# Mutations in a nanobody designed against a NusB/RsmB/TIM44 domain-containing protein

The target was a NusB/RsmB/TIM44 domain-containing protein from unclassified Pelagibacteraceae, possibly a single domain of it. Its binding site was made up of several helices and a short loop.

Target sequence: MLNLNRNTRLFFFQYIFQREYSTDFELDEFIAKNIKKRPFNKRKLKSLYDSFEINNQMIKNLLSPDVLKKTNKISIFLIYAFFSEFLLDKEKKNILMGEYIKLSKDFLTNDEVKYFNFLLDDIAQKAP

Starting nanobody (VHH, 121 residues): QVQLVESGGGVVQPGRSLRLSCAASGFTVSNSPMGWYRQAPGKQRELVARIGGLIGTINYADSVKGRFTISRDNSKNTMYLQMNSLKPEDTAVYYCAARVLVRPSVTKTYWGQGTQVTVSS

Backbone model:
Amino acid sequence: MLNLNRNTRLFFFQYIFQREYSTDFELDEFIAKNIKKRPFNKRKLKSLYDSFEINNQMIKNLLSPDVLKKTNKISIFLIYAFFSEFLLDKEKKNILMGEYIKLSKDFLTNDEVKYFNFLLDDIAQKAP
Amino acid sequence: QVQLVESGGGVVQPGRSLRLSCAASGFTVSNSPMGWYRQAPGKQRELVARIGGLIGTINYADSVKGRFTISRDNSKNTMYLQMNSLKPEDTAVYYCAARVLVRPSVTKTYWGQGTQVTVSS
Repeated sequence: MLNLNRNTRLFFFQYIFQREYSTDFELDEFIAKNIKKRPFNKRKLKSLYDSFEINNQMIKNLLSPDVLKKTNKISIFLIYAFFSEFLLDKEKKNILMGEYIKLSKDFLTNDEVKYFNFLLDDIAQKAP
Repeated sequence: QVQLVESGGGVVQPGRSLRLSCAASGFTVSNSPMGWYRQAPGKQRELVARIGGLIGTINYADSVKGRFTISRDNSKNTMYLQMNSLKPEDTAVYYCAARVLVRPSVTKTYWGQGTQVTVSS
């Protein structure tokens, strides 16, 4: 089943993860390594990348120190991914929440998904 | 303009400590992946320590684990490397580096000028 938007969101999440663990990680190198693994939308990935790199400090500020410390890292990176896309099109909040919740099920337990859903909703209400 | 300026290097005896500073301008240290690298004469530049910009994940080279501590102070826009129990093999020029978004879809790694650390009797 081909889903360009889901594959693009997955790659974007993986980029965010790898960015945290590497100082020498460049977007173009990431694209080159992944271009043949699955179909994805390069233009969308670059837009998500730009939103993330511009807004990640604001996203970090919306997360409390307790959430950053106590929440599993996968959920935190998924929150950065969701919010980066949400800021590009705030009218699609509910659609995007649904898409990122579906994506999270590949990585999280049912209880972790419930908490992730709570965090997405809480952060989206606090966003400017 | 992005700029990184290292300070705190010097000549010390084995077993002593030094603290390196990397003062940043033109970007915010809390948002950027940053790190310390070193290069001894005739050797390739190697990673010493790094810190992530999102959740603050820290990694050290095996040769410095337990002796060196990376940190940053957002209020001073400065990254630090505390170097304890220094050994002669730590002798090198130390560089700080940061990855910074410079235009849409383009990041660039910026380097400081380097500060010399010499550990000898």

Residues are numbered sequentially along each chain, not by an antibody scheme. At the start, the binder's CDR1 lay near target R19 and Q57, CDR2 near target E20, F77 and Y80, and CDR3 near target F25, E26 and D50. Every structure and binding outcome here was computed, and none was measured. Each variant was made from the best design so far, called the parent.

1. R99I replaced a CDR3 arginine that hydrogen-bonded to the backbone of target F25 and lay against F25 and E26. Compared with the parent, its predicted binding was judged worse, and R99 was retained. No reliable bound arrangement emerged. Isoleucine is shorter and has no side-chain donor, so it probably could not hold the target loop as arginine had.

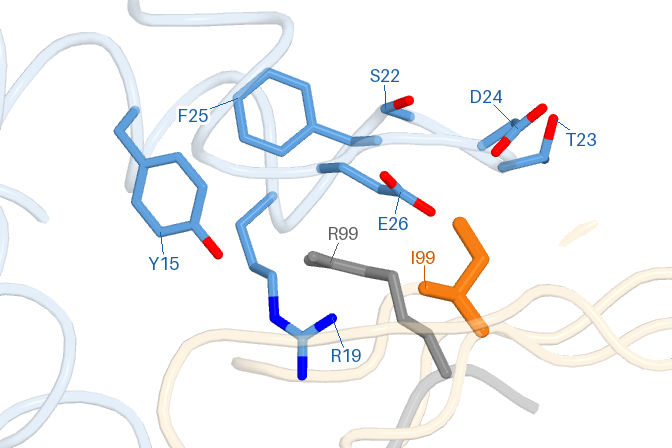
R99I near target F25 and E26, with the old side chain in gray, the new one in orange and target residues in blue. These views use one predicted model apiece and draw its polar contacts as dashes; the text follows the consensus of the predictions, so the two can differ.

2. G52L added a side chain to a CDR2 glycine that only grazed target E20. Predicted binding was sharply down, and the mutation was dropped. The binder could not be placed with confidence. Despite making little contact, glycine may have supplied the space or backbone flexibility that the loop needed.

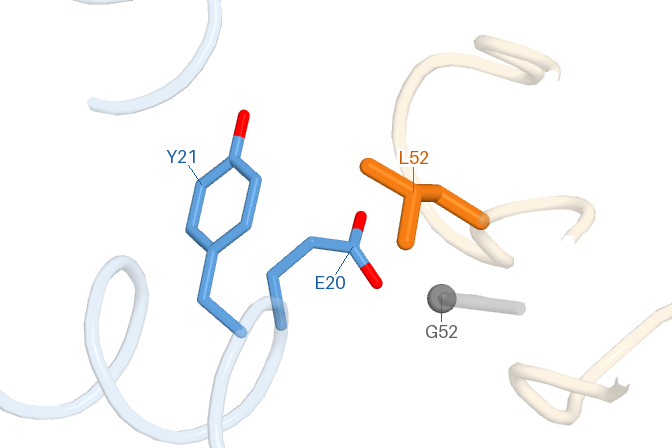
G52L beside target E20 and Y21.

3. N31S shortened a CDR1 residue that rested on target Q57 and hydrogen-bonded through its backbone to target R19. In a word, the prediction was better, and this variant became the parent. S31 kept those contacts and added hydrogen bonds to target N56 and Q57. Elsewhere, binder I55 gained packing against target I76, and binder L101 against target Y49. The small hydroxyl group probably fitted the two target amides better than asparagine had.

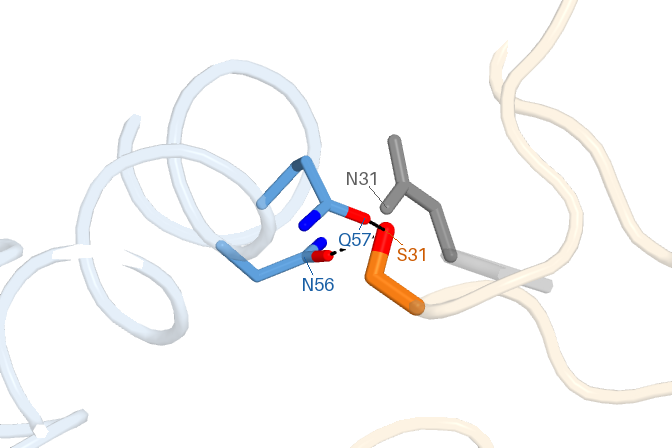
N31S beside target N56 and Q57.

4. G56D and T57S changed adjacent CDR2 residues whose backbones both hydrogen-bonded to target E20. T57 also bonded to E20 through its hydroxyl and lay against target E20 and Y21. The variant's predicted binding was judged better than the parent's, and both mutations were carried forward. D56 formed a salt bridge with target K60, and S57 added a bond to the E20 backbone, although binder Y37 and R50 lost some contacts. The new charge pair was a plausible cause, especially as K60 also lay near the positive binder R72, but this variant alone could not separate the two mutations.

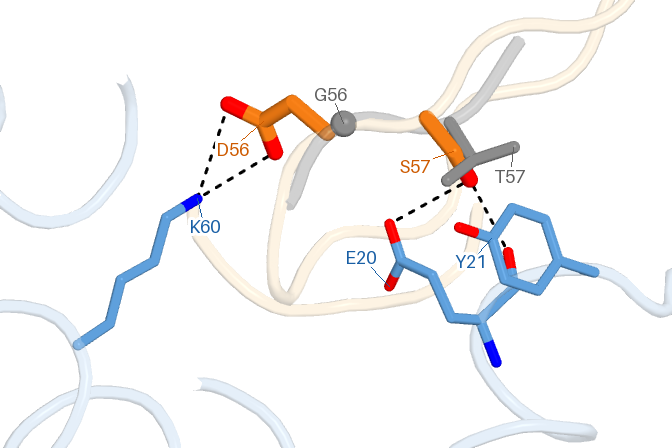
G56D and T57S with target E20, Y21 and K60.

5. T28S and I55P were made together. In CDR1, T28 had touched target Q57; in CDR2, I55 had packed against target E20, K73, I76 and F77 and made a backbone hydrogen bond to E20. Modelled binding fell steeply, and the parent stood. No dependable complex was obtained. Proline lacks a backbone NH and restricts loop shape, so it may have disrupted the hold on E20, though a cost from T28S could not be excluded.

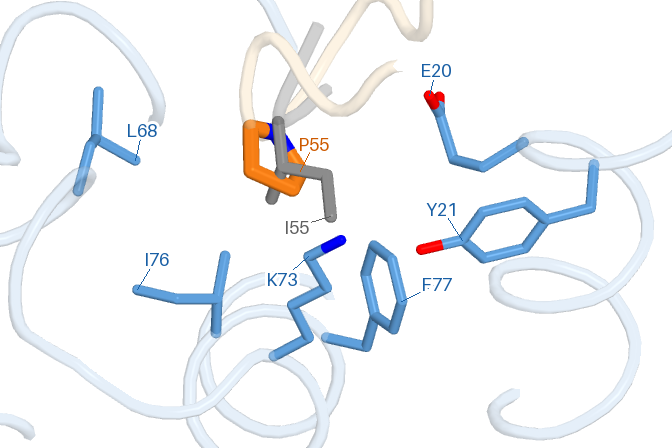
I55P among target E20, K73, I76 and F77.

6. L54Y and S105F introduced two aromatic rings. In CDR2, L54 had nestled among target R19, E20, F52, N56, F77 and Y80, with backbone bonds to E20 and Y80. In CDR3, S105 had touched target Y49 and hydrogen-bonded to D50. In short, the prediction was far worse, and neither mutation was kept. The binder's position was uncertain. Tyrosine may have overfilled the leucine pocket, or phenylalanine may have cost a bond to D50.

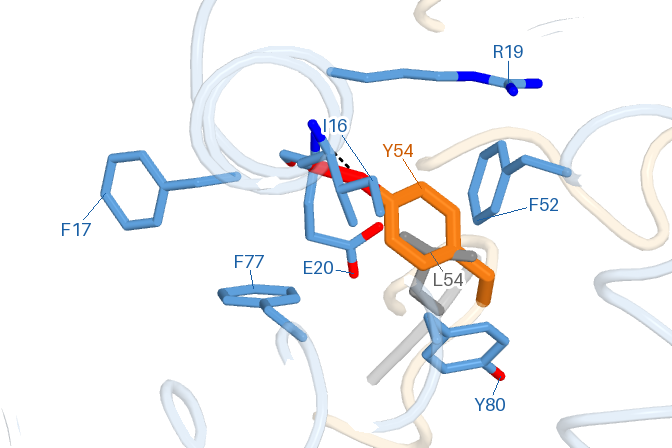
L54Y among target E20, F52, F77 and Y80.

7. G52H placed a polar ring at the CDR2 glycine that lightly touched target E20. Against the parent, its computed binding was judged far worse, and glycine stayed. H52 bonded to the E20 backbone and packed against target E20 and Y21, but binder S30, S31 and R50 lost contacts with target K60, R19 and T23, respectively. As with leucine, added bulk probably disturbed the surrounding fit.

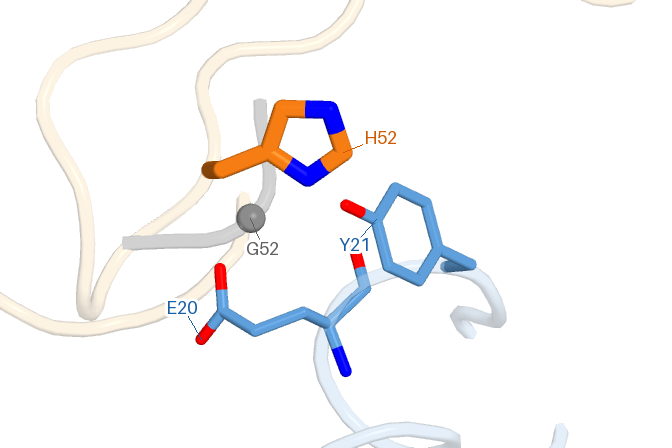
G52H beside target E20 and Y21.

8. S31Y and P33Y enlarged two CDR1 residues. S31 had hydrogen-bonded to target R19 and N56 and lain against N56 and Q57, while P33 had rested on R19. Predicted binding was down, and the parent was retained. Y31 reached target Q57, K60 and N61, and Y33 lay along target E20 to T23. Neither held R19, and binder S30 lost its bond to Q57. The new contacts apparently did not repay those lost, though neither mutation could be singled out.

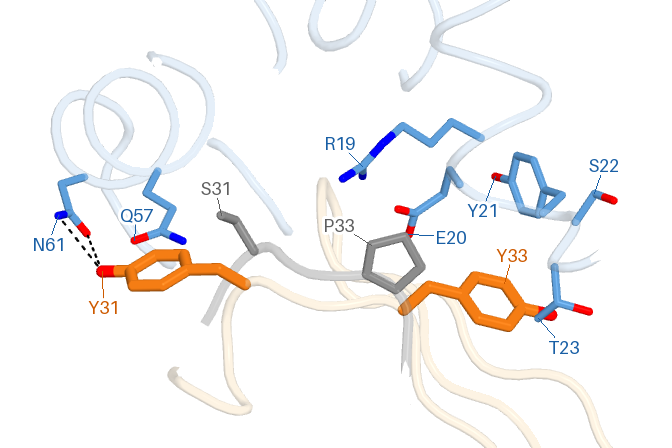
S31Y and P33Y with target R19 to T23, Q57 and N61.

9. V106K put a positive charge at a CDR3 position where valine only brushed target Y49. In a word, the prediction was neutral, and the mutation was not adopted. K106 made similarly little contact, while binder S105 gained packing against target K46. This side chain probably lay at the margin of the interface, where its chemistry mattered little.

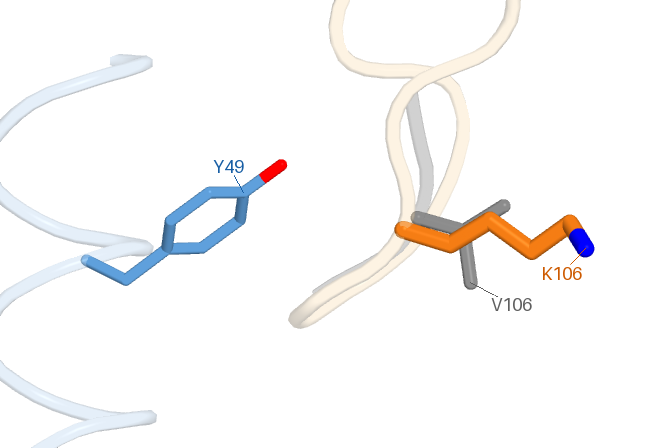
V106K near target Y49.

10. S57T restored the original threonine in CDR2, where serine had hydrogen-bonded to target E20 and lain against E20 and Y21. Its predicted binding was judged about equivalent to the parent's, so S57 remained. T57 kept these contacts except for the bond to the E20 backbone. Because the two residues performed alike with D56 present, the gain in variant 4 most likely came from G56D.

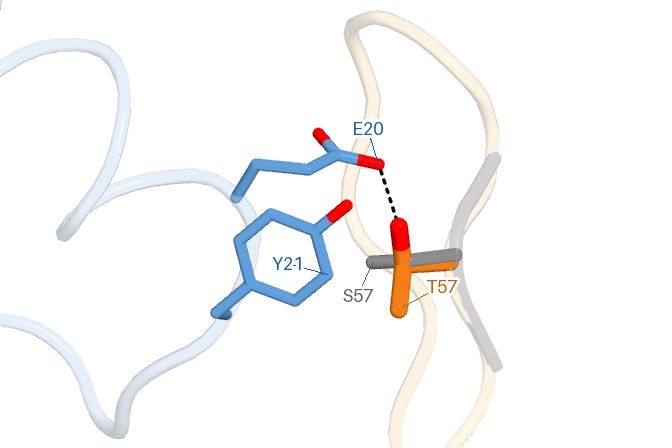
S57T beside target E20 and Y21.

11. S31D and L54I altered the CDR1 serine that bonded to target N56 and the CDR2 leucine seated against target F52, F77 and Y80. Expected binding was far lower, and both were discarded. D31 lost the N56 bond. I54 still met the three aromatic residues but lost its backbone bond to Y80 and its packing against target R19, E20 and N56. A charge at position 31, branching close to the backbone at position 54, or both may have spoiled the fit.

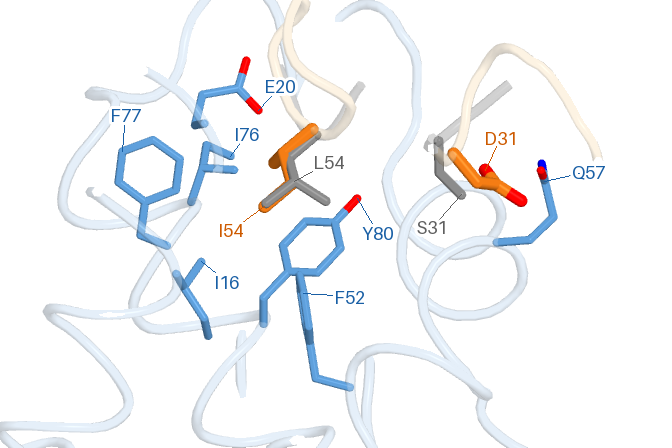
S31D and L54I with target E20, F52, Q57, F77 and Y80.

12. S31Y and L54I replaced the same two residues, the partners of target N56 and the aromatic pocket. Put briefly, the prediction was worse, and the parent was unchanged. Y31 bonded to target N61 instead of R19 and N56, I54 again lacked the Y80 bond, and binder S30 lost its bond to target Q57. The setback was smaller than in variant 11, suggesting that tyrosine was tolerated better than aspartate alongside I54. The effect of L54I alone remained unknown.

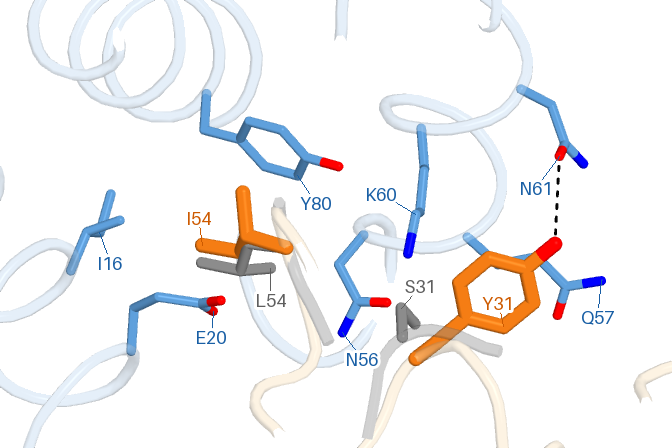
S31Y and L54I with target E20, N56, Q57, K60, N61 and Y80.

13. S57I removed the CDR2 hydroxyl that hydrogen-bonded to target E20. Set against the parent, its modelled binding was judged about the same, and serine was kept. I57 preserved the backbone bond to E20 and the packing against target E20 and Y21. Since serine, threonine and isoleucine all fared alike, these shared contacts probably mattered more than the hydroxyl.

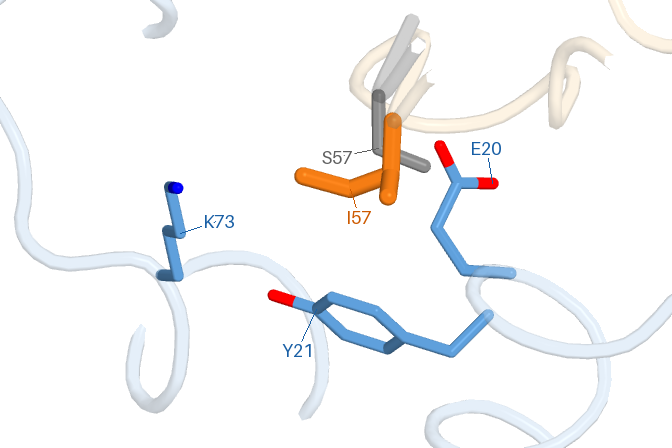
S57I with target E20, Y21 and K73.

14. G53K added a long, charged side chain to a CDR2 glycine whose backbone bonded to target K60. Predicted binding was down by a wide margin, and G53 was retained. K53 formed hydrogen bonds to target N56 and Q57, but binder S30 lost its bonds to target Q57 and K60, and binder S31 its bond to target R19. Lysine appeared to compete with CDR1 for the same surface, and its charge may also have been unfavorable near K60.

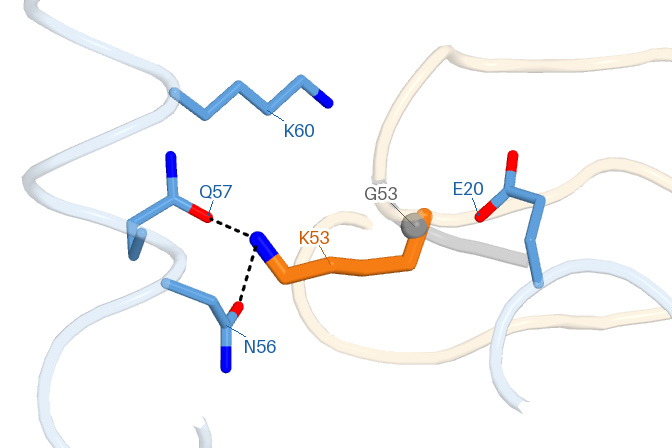
G53K among target E20, N56, Q57 and K60.

15. L101Y replaced a CDR3 leucine that, in the parent, packed only against target E53. In a word, the prediction was better, and the variant became the parent. Y101 spread across target Y49, D50, E53 and I54 and hydrogen-bonded to D50. Binder S105 gave up its side-chain bond to D50, while binder T107 gained a backbone bond to Y49. A broad ring with a polar tip probably suited this partly hydrophobic, partly acidic helix face.

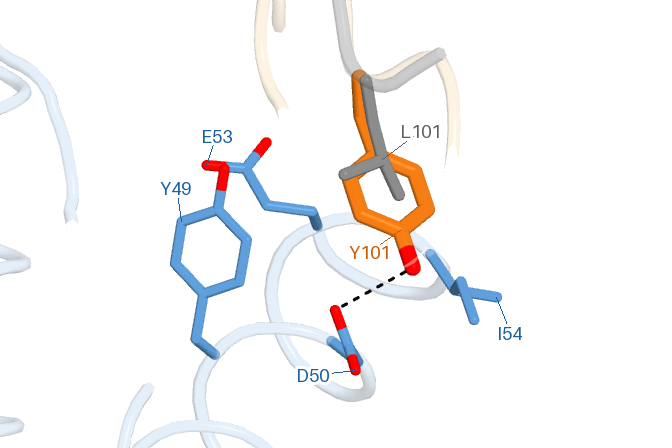
L101Y with target Y49, D50, E53 and I54.

16. G52I introduced a branched side chain at the CDR2 glycine that scarcely met target E20. Compared with the new parent, its predicted binding was judged far worse, and it was not kept. I52 packed against target E20 and Y21, and several hydrogen bonds appeared elsewhere, but binder S31 lost its packing against target N56 and Q57, as did binder L47 against target T23. Leucine, histidine and isoleucine had all cost heavily here, consistent with a need for glycine's small size or flexibility.

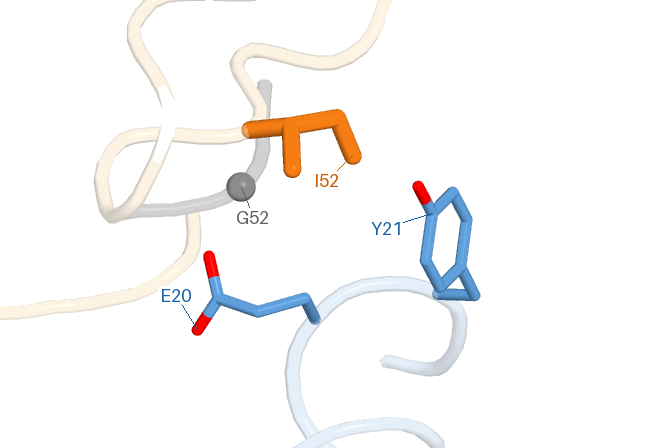
G52I beside target E20 and Y21.

The best design overall was variant 15, which carried N31S, G56D, T57S and L101Y. Its predicted binding was far better than that of the starting nanobody, and its interface was modelled with confidence.

Final sequence: QVQLVESGGGVVQPGRSLRLSCAASGFTVSSSPMGWYRQAPGKQRELVARIGGLIDSINYADSVKGRFTISRDNSKNTMYLQMNSLKPEDTAVYYCAARVYVRPSVTKTYWGQGTQVTVSS

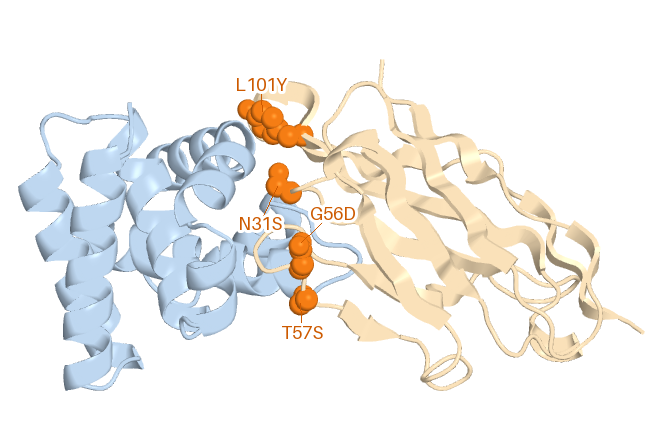
The final complex, with the target in pale blue, the binder in pale orange and the side chains that differ from the start as orange spheres.

Against this target, the predictions favored an interface centered on CDR2, with the backbone of binder residues 53 to 57 hydrogen-bonded to target E20. They favored aliphatic residues at binder positions 54 and 55, here leucine and isoleucine, against the hydrophobic patch of target F52, I76, F77 and Y80, and an acidic residue at 56 facing target K60. Around this core, they preferred a small hydroxyl side chain at 31 beside target N56 and Q57, arginine at 99 beside target F25 and E26, and tyrosine at 101 on the helix bearing target D50. Binder positions 57 and 106 tolerated the substitutions tried.

The predictions disfavored bulky replacements for binder G52 and G53, even when these made new contacts. Proline at 55, tyrosine or isoleucine at 54, aspartate or tyrosine at 31, and aromatic rings at 33 or 105 also appeared only in poorer variants, although each was tested as part of a pair and its individual cost remained uncertain.